The target is ribosome-recycling factor from Actinomycetes.

Target sequence: MASIEKALRDSDLGVNPGNDGVVIRVTLPSLTEERRKEYIKVAHHKAEDARVSIRNIRRNAKEALDKLSKAGGVGEDEISRAEKELDKVTTDHIDKVDESLKHKEVELLEV

Starting nanobody, numbered sequentially along the chain: QVQLQESGGGLVQPGGSLRLSCAASGFTSSIDAVGWFRQAPGKEREFVAASSWSGDYTNYADSVKGRFTISTDNAKNTVYLQMNSLNSGDTAVYYCAALSYSRDSSGRGTVDIYWGQGTQVTVSS

Predicted complex (target, then binder):
Amino acid sequence: MASIEKALRDSDLGVNPGNDGVVIRVTLPSLTEERRKEYIKVAHHKAEDARVSIRNIRRNAKEALDKLSKAGGVGEDEISRAEKELDKVTTDHIDKVDESLKHKEVELLEV
Amino acid sequence: QVQLQESGGGLVQPGGSLRLSCAASGFTSSIDAVGWFRQAPGKEREFVAASSWSGDYTNYADSVKGRFTISTDNAKNTVYLQMNSLNSGDTAVYYCAALSYSRDSSGRGTVDIYWGQGTQVTVSS
């Protein structure tokens, strides 16, 4: 099986638009249940890393907004609107991460 | 303990319809995705349909697209397969499957795939 995986990596012919060629792709017969579980586990780990990163960005942005509020150069209504927009963008990005994970889970059940 | 129980199989004439159900019980963590597979005598088990648990994303084998519909009822912890326009090639034991991801108390992730015992579908004139 390891030699088959190597052959698959080596068999991509890499067709450029200016070259009339054939892309040959060899599909593995099937994934074992153990391999399928491993891919799902990796996908969940990557999704959590993305969520943590998004939350860290939110935290840093909220700290910046708090500093602006304390400095007095920006009104409280403006800060409040910015915080609401930040929460919305954060939620939207987390929802996209969750959607991608759902798609990956369905794809890996198919295989 | 976790159990998946299929029902709704039986004998049906060509062109007929059946609705399979799969009741899930005993899950302590969330169900993430569900699917239906089938196995005809002497053949390997093959994919039929899969869905995210929310129902937002579904996928089908080419041989059943347009005829079969997977759906979920989260309140009843049940997944369905509506099978229309059945033909003899659909004769098989149908299995439901559920994928669940959880983390233990140390934060280590685990993935489990559960299988039902199967329900027979026979398409015969």

All structures and binding outcomes here are computed predictions, not laboratory measurements.

## Variant 1: G35T and Y101E

With G35T in CDR1 and Y101E in CDR3, computed binding goes down relative to the parent, the best design so far. The changes give a glycine position a side chain and replace an aromatic ring with an acid. Neither design docks reliably, so contacts cannot explain the loss.

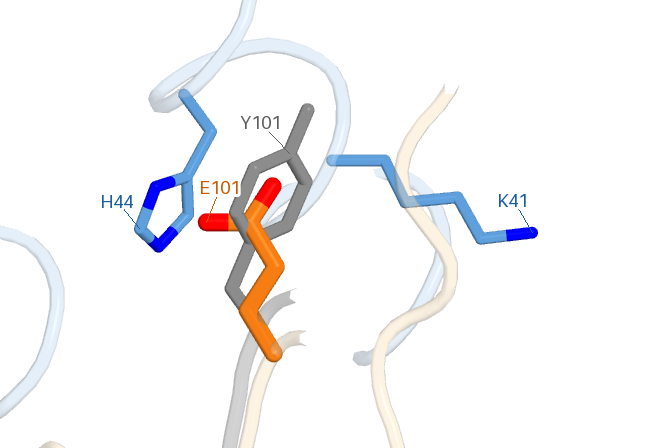
Y101E is shown with target Lys41 and His44, the old side chain in gray, the new one in orange and the target residues in blue. The close-ups each come from a single predicted structure, whose polar contacts are dashed; the discussion ignores those that don't recur across predictions.

## Variant 2: G35F and I113P

The predicted effect of G35F with I113P is negative. Phenylalanine adds bulk and proline restricts the CDR3 backbone, but the binding mode remains uncertain and either could be responsible.

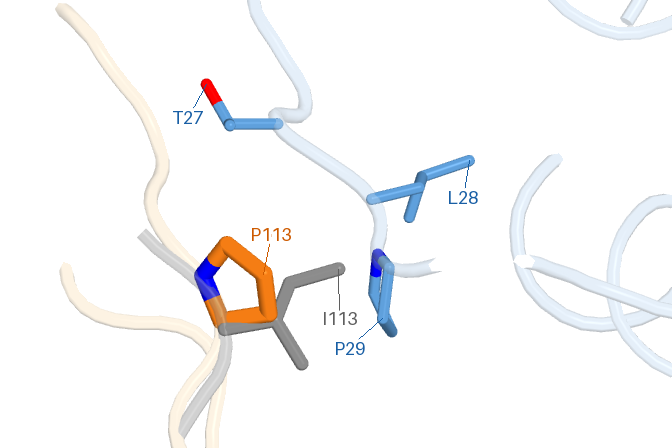
I113P appears with target Thr27, Leu28 and Pro29, the old binder laid onto the new pose.

## Variant 3: D32N and A50V

Combining D32N with A50V leaves computed binding about the same. Removing a negative charge from CDR1 and enlarging a small CDR2 side chain produces no dependable interface, and the parent is kept.

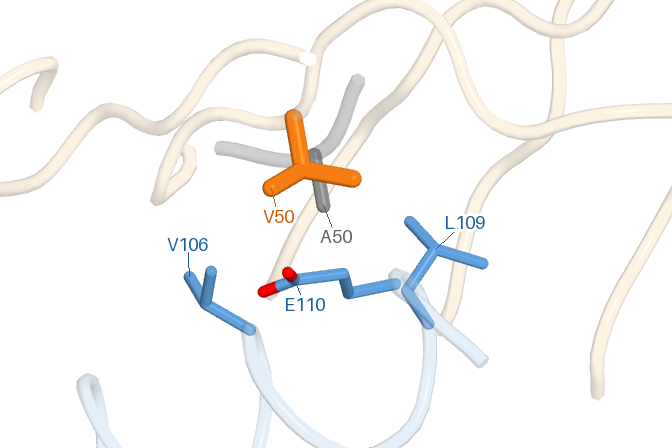
A50V is drawn with target Val106, Leu109 and Glu110.

## Variant 4: Y101P

Y101P on its own lowers computed binding. Proline removes both the aromatic ring and a backbone hydrogen bond donor, although there are no trustworthy contacts to show whether either matters.

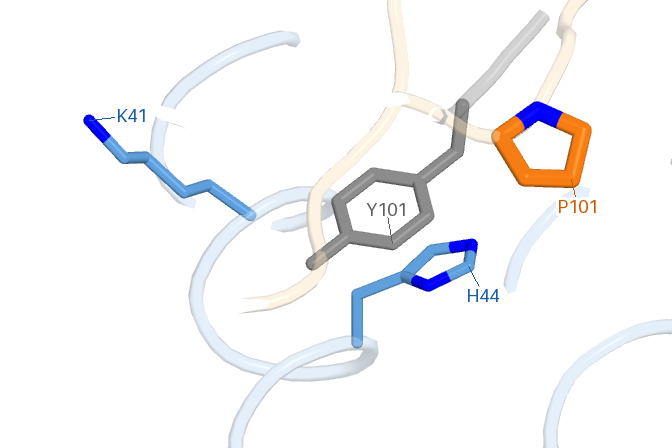
Y101P is shown with target Lys41 and His44.

## Variant 5: L99V and I113Y

Together, L99V and I113Y have a neutral predicted effect and are not adopted. One CDR3 side chain shrinks while another becomes aromatic. The pose is still unresolved, and the changes could be individually neutral or could offset each other.

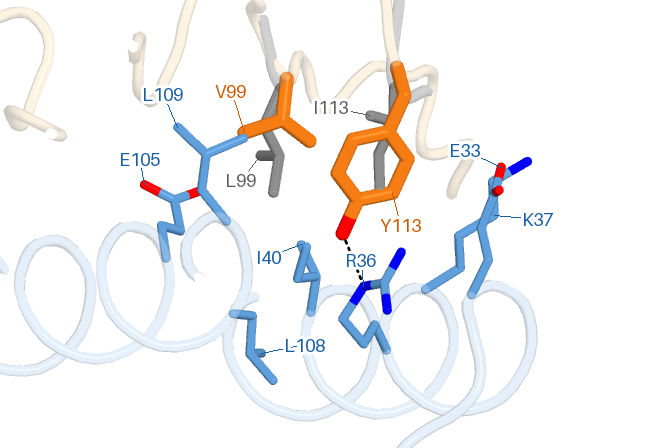
I113Y and L99V appear with target Glu33, Arg36, Lys37, Ile40, Glu105, Leu108 and Leu109.

## Variant 6: Y101Q

Computed binding goes down with Y101Q, again without a reliable pose. Glutamine and proline each do worse than tyrosine here, as does the pair containing glutamate, which suggests that the ring of binder Tyr101 is useful.

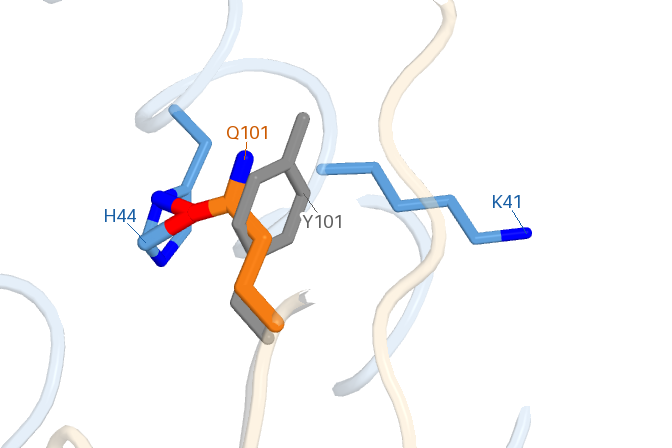
Y101Q is drawn with target Lys41 and His44.

## Variant 7: G35N and S51E

For G35N with S51E in CDR2, the predicted effect is negative. The docking is too uncertain to explain it. All three variants that replace binder Gly35 fare worse, perhaps because space there is tight, but each carries a second change.

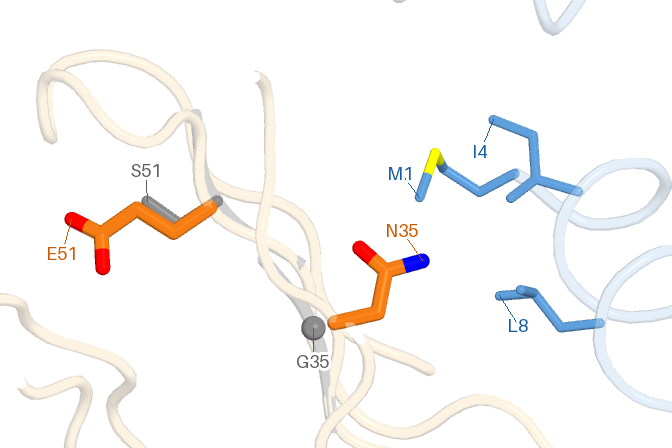
G35N and S51E are shown with target Met1, Ile4 and Leu8, the old binder superimposed on the new pose.

## Variant 8: A33F and G109R

A33F and G109R together bring computed binding down. Both put large side chains where the binder has very small residues, in CDR1 and CDR3 respectively. With no credible pose, the cause stays open.

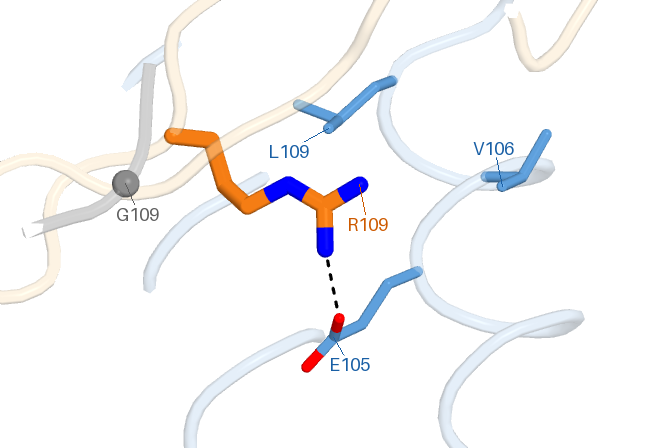
G109R appears with target Glu105, Val106 and Leu109, the old binder overlaid on the new pose.

## Variant 9: L99Y

L99Y makes little difference to computed binding. Unlike the parent, this variant has interpretable contacts: the tyrosine rests against target Ile40, Glu105 and Leu109 and forms a hydrogen bond to that glutamate. These bring no clear predicted gain, so leucine stays.

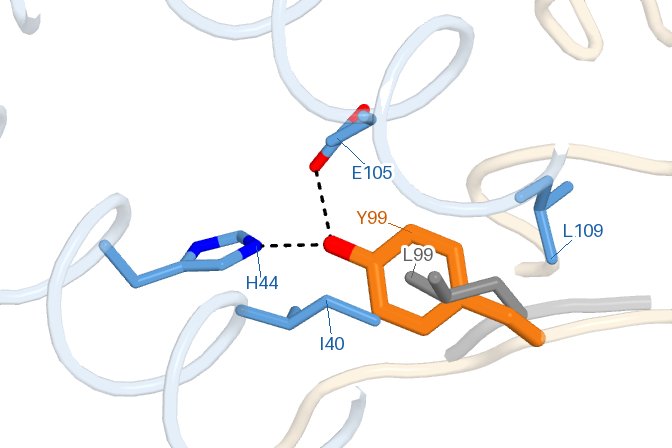
L99Y is shown with target Ile40, His44, Glu105 and Leu109.

## Variant 10: L99S and R103Q

The predicted effect of L99S with R103Q is neutral. Binder Ser99 only grazes target Leu109, and binder Gln103 makes no consistent contact with the target. The starting sequence remains the parent.

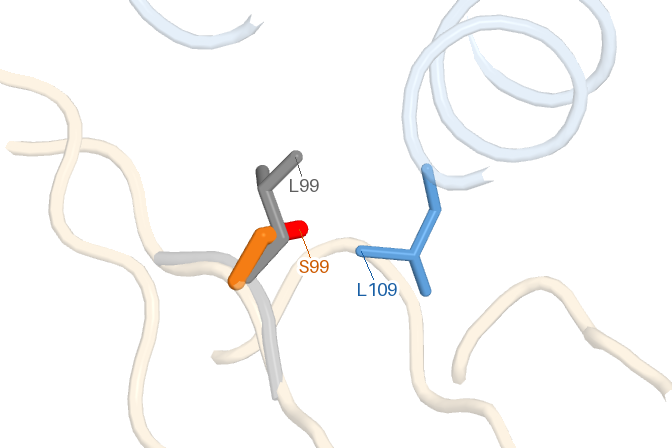
L99S is drawn with target Leu109, the old binder laid onto the new pose.

## Variant 11: I113F

With I113F, computed binding goes up. Whereas the parent has no settled pose, the new phenylalanine packs against target Glu33, Arg36, Lys37, Ile40 and Leu109. A broad nonpolar ring plausibly suits this patch, which combines two hydrophobic residues with the hydrocarbon stems of charged side chains. This variant becomes the parent.

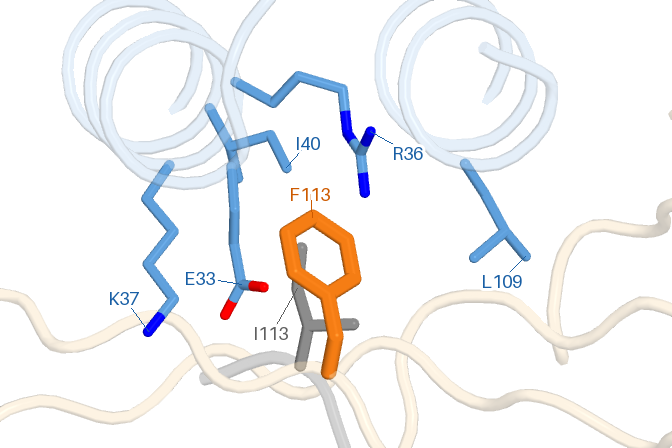
I113F appears with target Glu33, Arg36, Lys37, Ile40 and Leu109.

## Variant 12: D32Y and S52Q

D32Y with S52Q has a strongly negative predicted effect. In the parent, binder Asp32 lies against target Glu105 despite their like charges, and binder Ser52 contacts target Lys102. Enlarging both costs the design its defined pose. Crowding is a possible cause, but it cannot be assigned to either position.

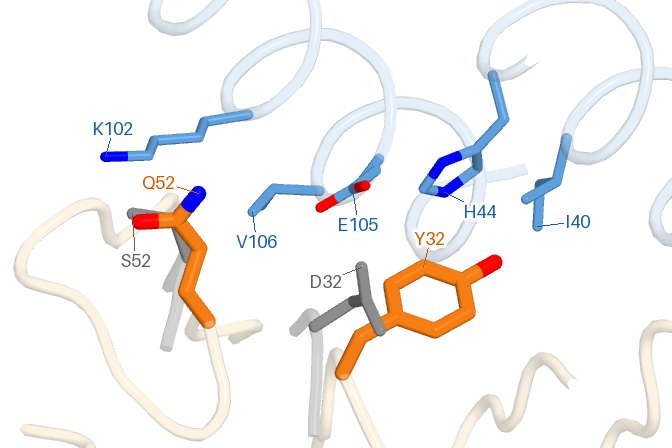
D32Y and S52Q are shown with target Ile40, His44, Lys102, Glu105 and Val106.

## Variant 13: T110R

Computed binding holds roughly steady with T110R. Threonine and arginine both merely brush target Lys41, suggesting that this CDR3 position lies at the edge of the interface. Threonine is retained.

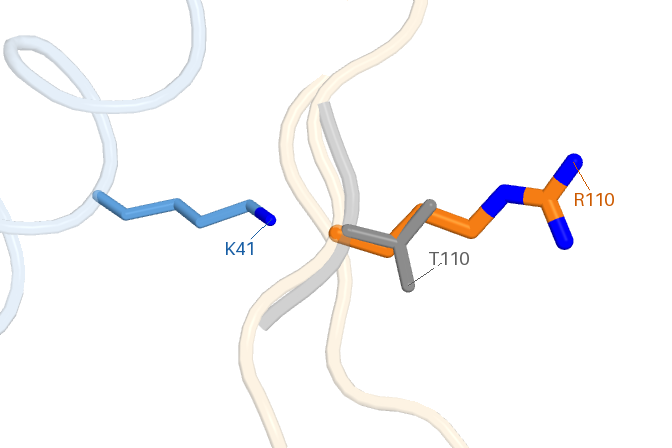
T110R is drawn with target Lys41.

## Variant 14: D32R and F113L

The predicted effect of D32R with F113L is positive. Binder Arg32 forms a salt bridge with target Glu105, replacing the close approach of two acids. Binder Leu113, however, touches only target Glu33, much less than phenylalanine covers.

Other contacts shift as well. Binder Asp56 now meets target Lys102, and binder Asn59 meets target Glu110. Binder Leu99 trades target Leu109 for Glu105, while binder Ala33 loses contact with that glutamate. The charge reversal may outweigh the reduced packing, though this pair does not separate the two. Both changes pass into the new parent.

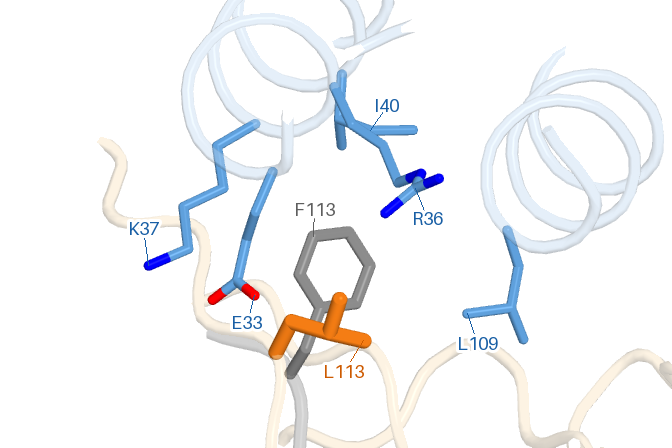
F113L is shown with target Glu33, Arg36, Lys37, Ile40 and Leu109.

## Variant 15: G109D and L113F

G109D and L113F together raise computed binding. Binder Gly109 scarcely reaches target Lys41, whereas aspartate packs against target Lys41 and His45 and hydrogen bonds to the histidine. An acid is a reasonable match for these basic and polar neighbours.

The restored phenylalanine keeps the contact with target Glu33 and recovers Arg36, Lys37 and Leu109. Elsewhere, binder Asp112 gains a salt bridge to target Lys37, and packing against target Glu110 passes from binder Asn59 to binder Phe37. Either change or both may account for the gain, and both are carried forward.

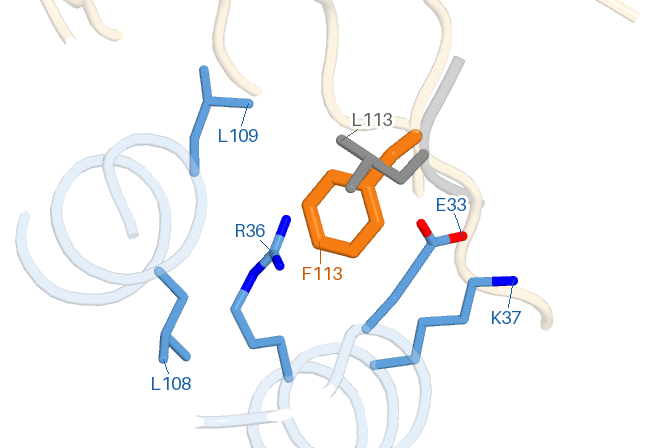
L113F appears with target Glu33, Arg36, Lys37, Leu108 and Leu109.

## Variant 16: S52Y and V111Y

Computed binding falls sharply with S52Y and V111Y. In the parent, binder Ser52 sits against target Lys102, and binder Val111 nestles among target Lys37, Ile40 and Lys41. With two tyrosines, the binder no longer docks reliably, perhaps because at least one site lacks room for a ring. The parent is kept.

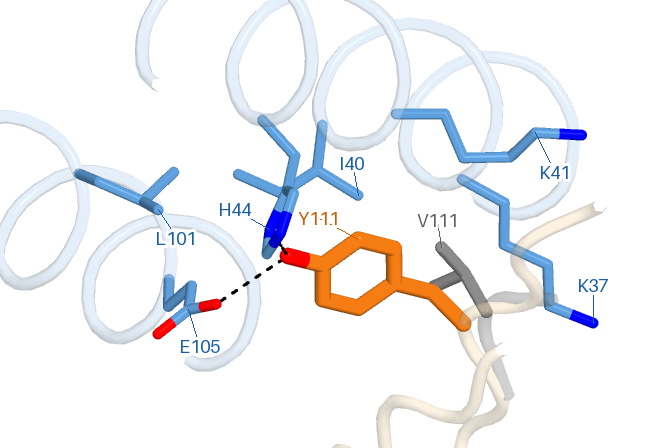
V111Y is drawn with target Lys37, Ile40, Lys41, His44, Leu101 and Glu105.

## Variant 17: R32E

R32E has a negative predicted effect. The parent's arginine packs against target His44 and Glu105 and forms a salt bridge with the latter. Glutamate still touches target Glu105, but loses the histidine contact and brings like charges together again. This single change supports the inference that a positive charge is useful here, and arginine stays.

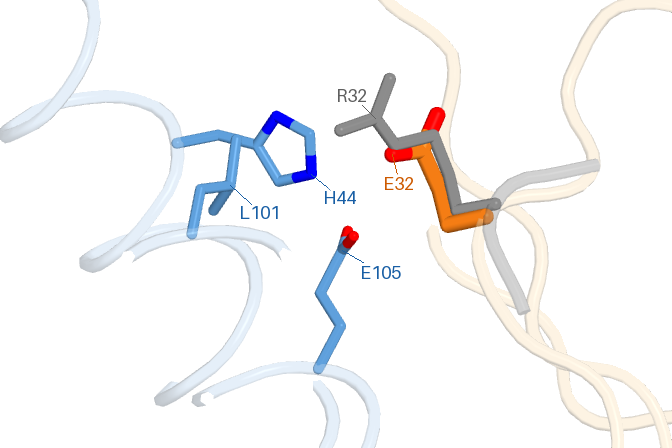
R32E is shown with target His44, Leu101 and Glu105.

## What the predictions favor

The best design is variant 15, which differs from the start by D32R, G109D and I113F. Its computed binding is far better than that of the starting nanobody, and its interface is predicted with moderate confidence.

Final sequence: QVQLQESGGGLVQPGGSLRLSCAASGFTSSIRAVGWFRQAPGKEREFVAASSWSGDYTNYADSVKGRFTISTDNAKNTVYLQMNSLNSGDTAVYYCAALSYSRDSSGRDTVDFYWGQGTQVTVSS

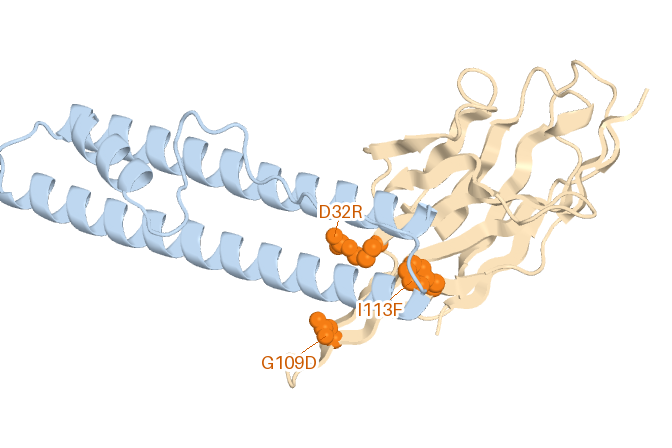
The whole final complex shows the target in pale blue and the binder in pale orange, with side chains that differ from the start as orange spheres.

The modelled site is helical, with hydrophobic residues set among charged ones. The predictions favor phenylalanine at binder position 113, against target Glu33, Arg36, Lys37 and Leu109, and arginine at binder position 32, opposite target Glu105. Each has support from a single change. Aspartate at binder position 109 appears to suit target Lys41 and His45, although it is never tested alone.

Unchanged residues complete the interface. In CDR3, binder Leu99 and Val111 supply aliphatic packing around target Ile40, binder Tyr101 lies against target His44, and binder Asp112 pairs with target Lys37. In CDR2, the small polar Ser52 and Ser54 and the acidic Asp56 engage target Lys102, while binder Tyr57 covers target His103 and Val106. Target Glu110 meets the binder's framework rings Phe37 and Phe47 and hydrogen bonds to binder Asn59.

The predictions argue against an acid at binder position 32 and against replacing Tyr101. Less certainly, because the evidence comes from paired changes, they disfavor tyrosine at 32, glutamate at 51, proline at 113, and larger side chains in place of binder Ala33, Gly35, Ser52 or Val111. Overall, they favor a binder that covers the nonpolar patch, complements the charges around it and keeps its compact contact residues small.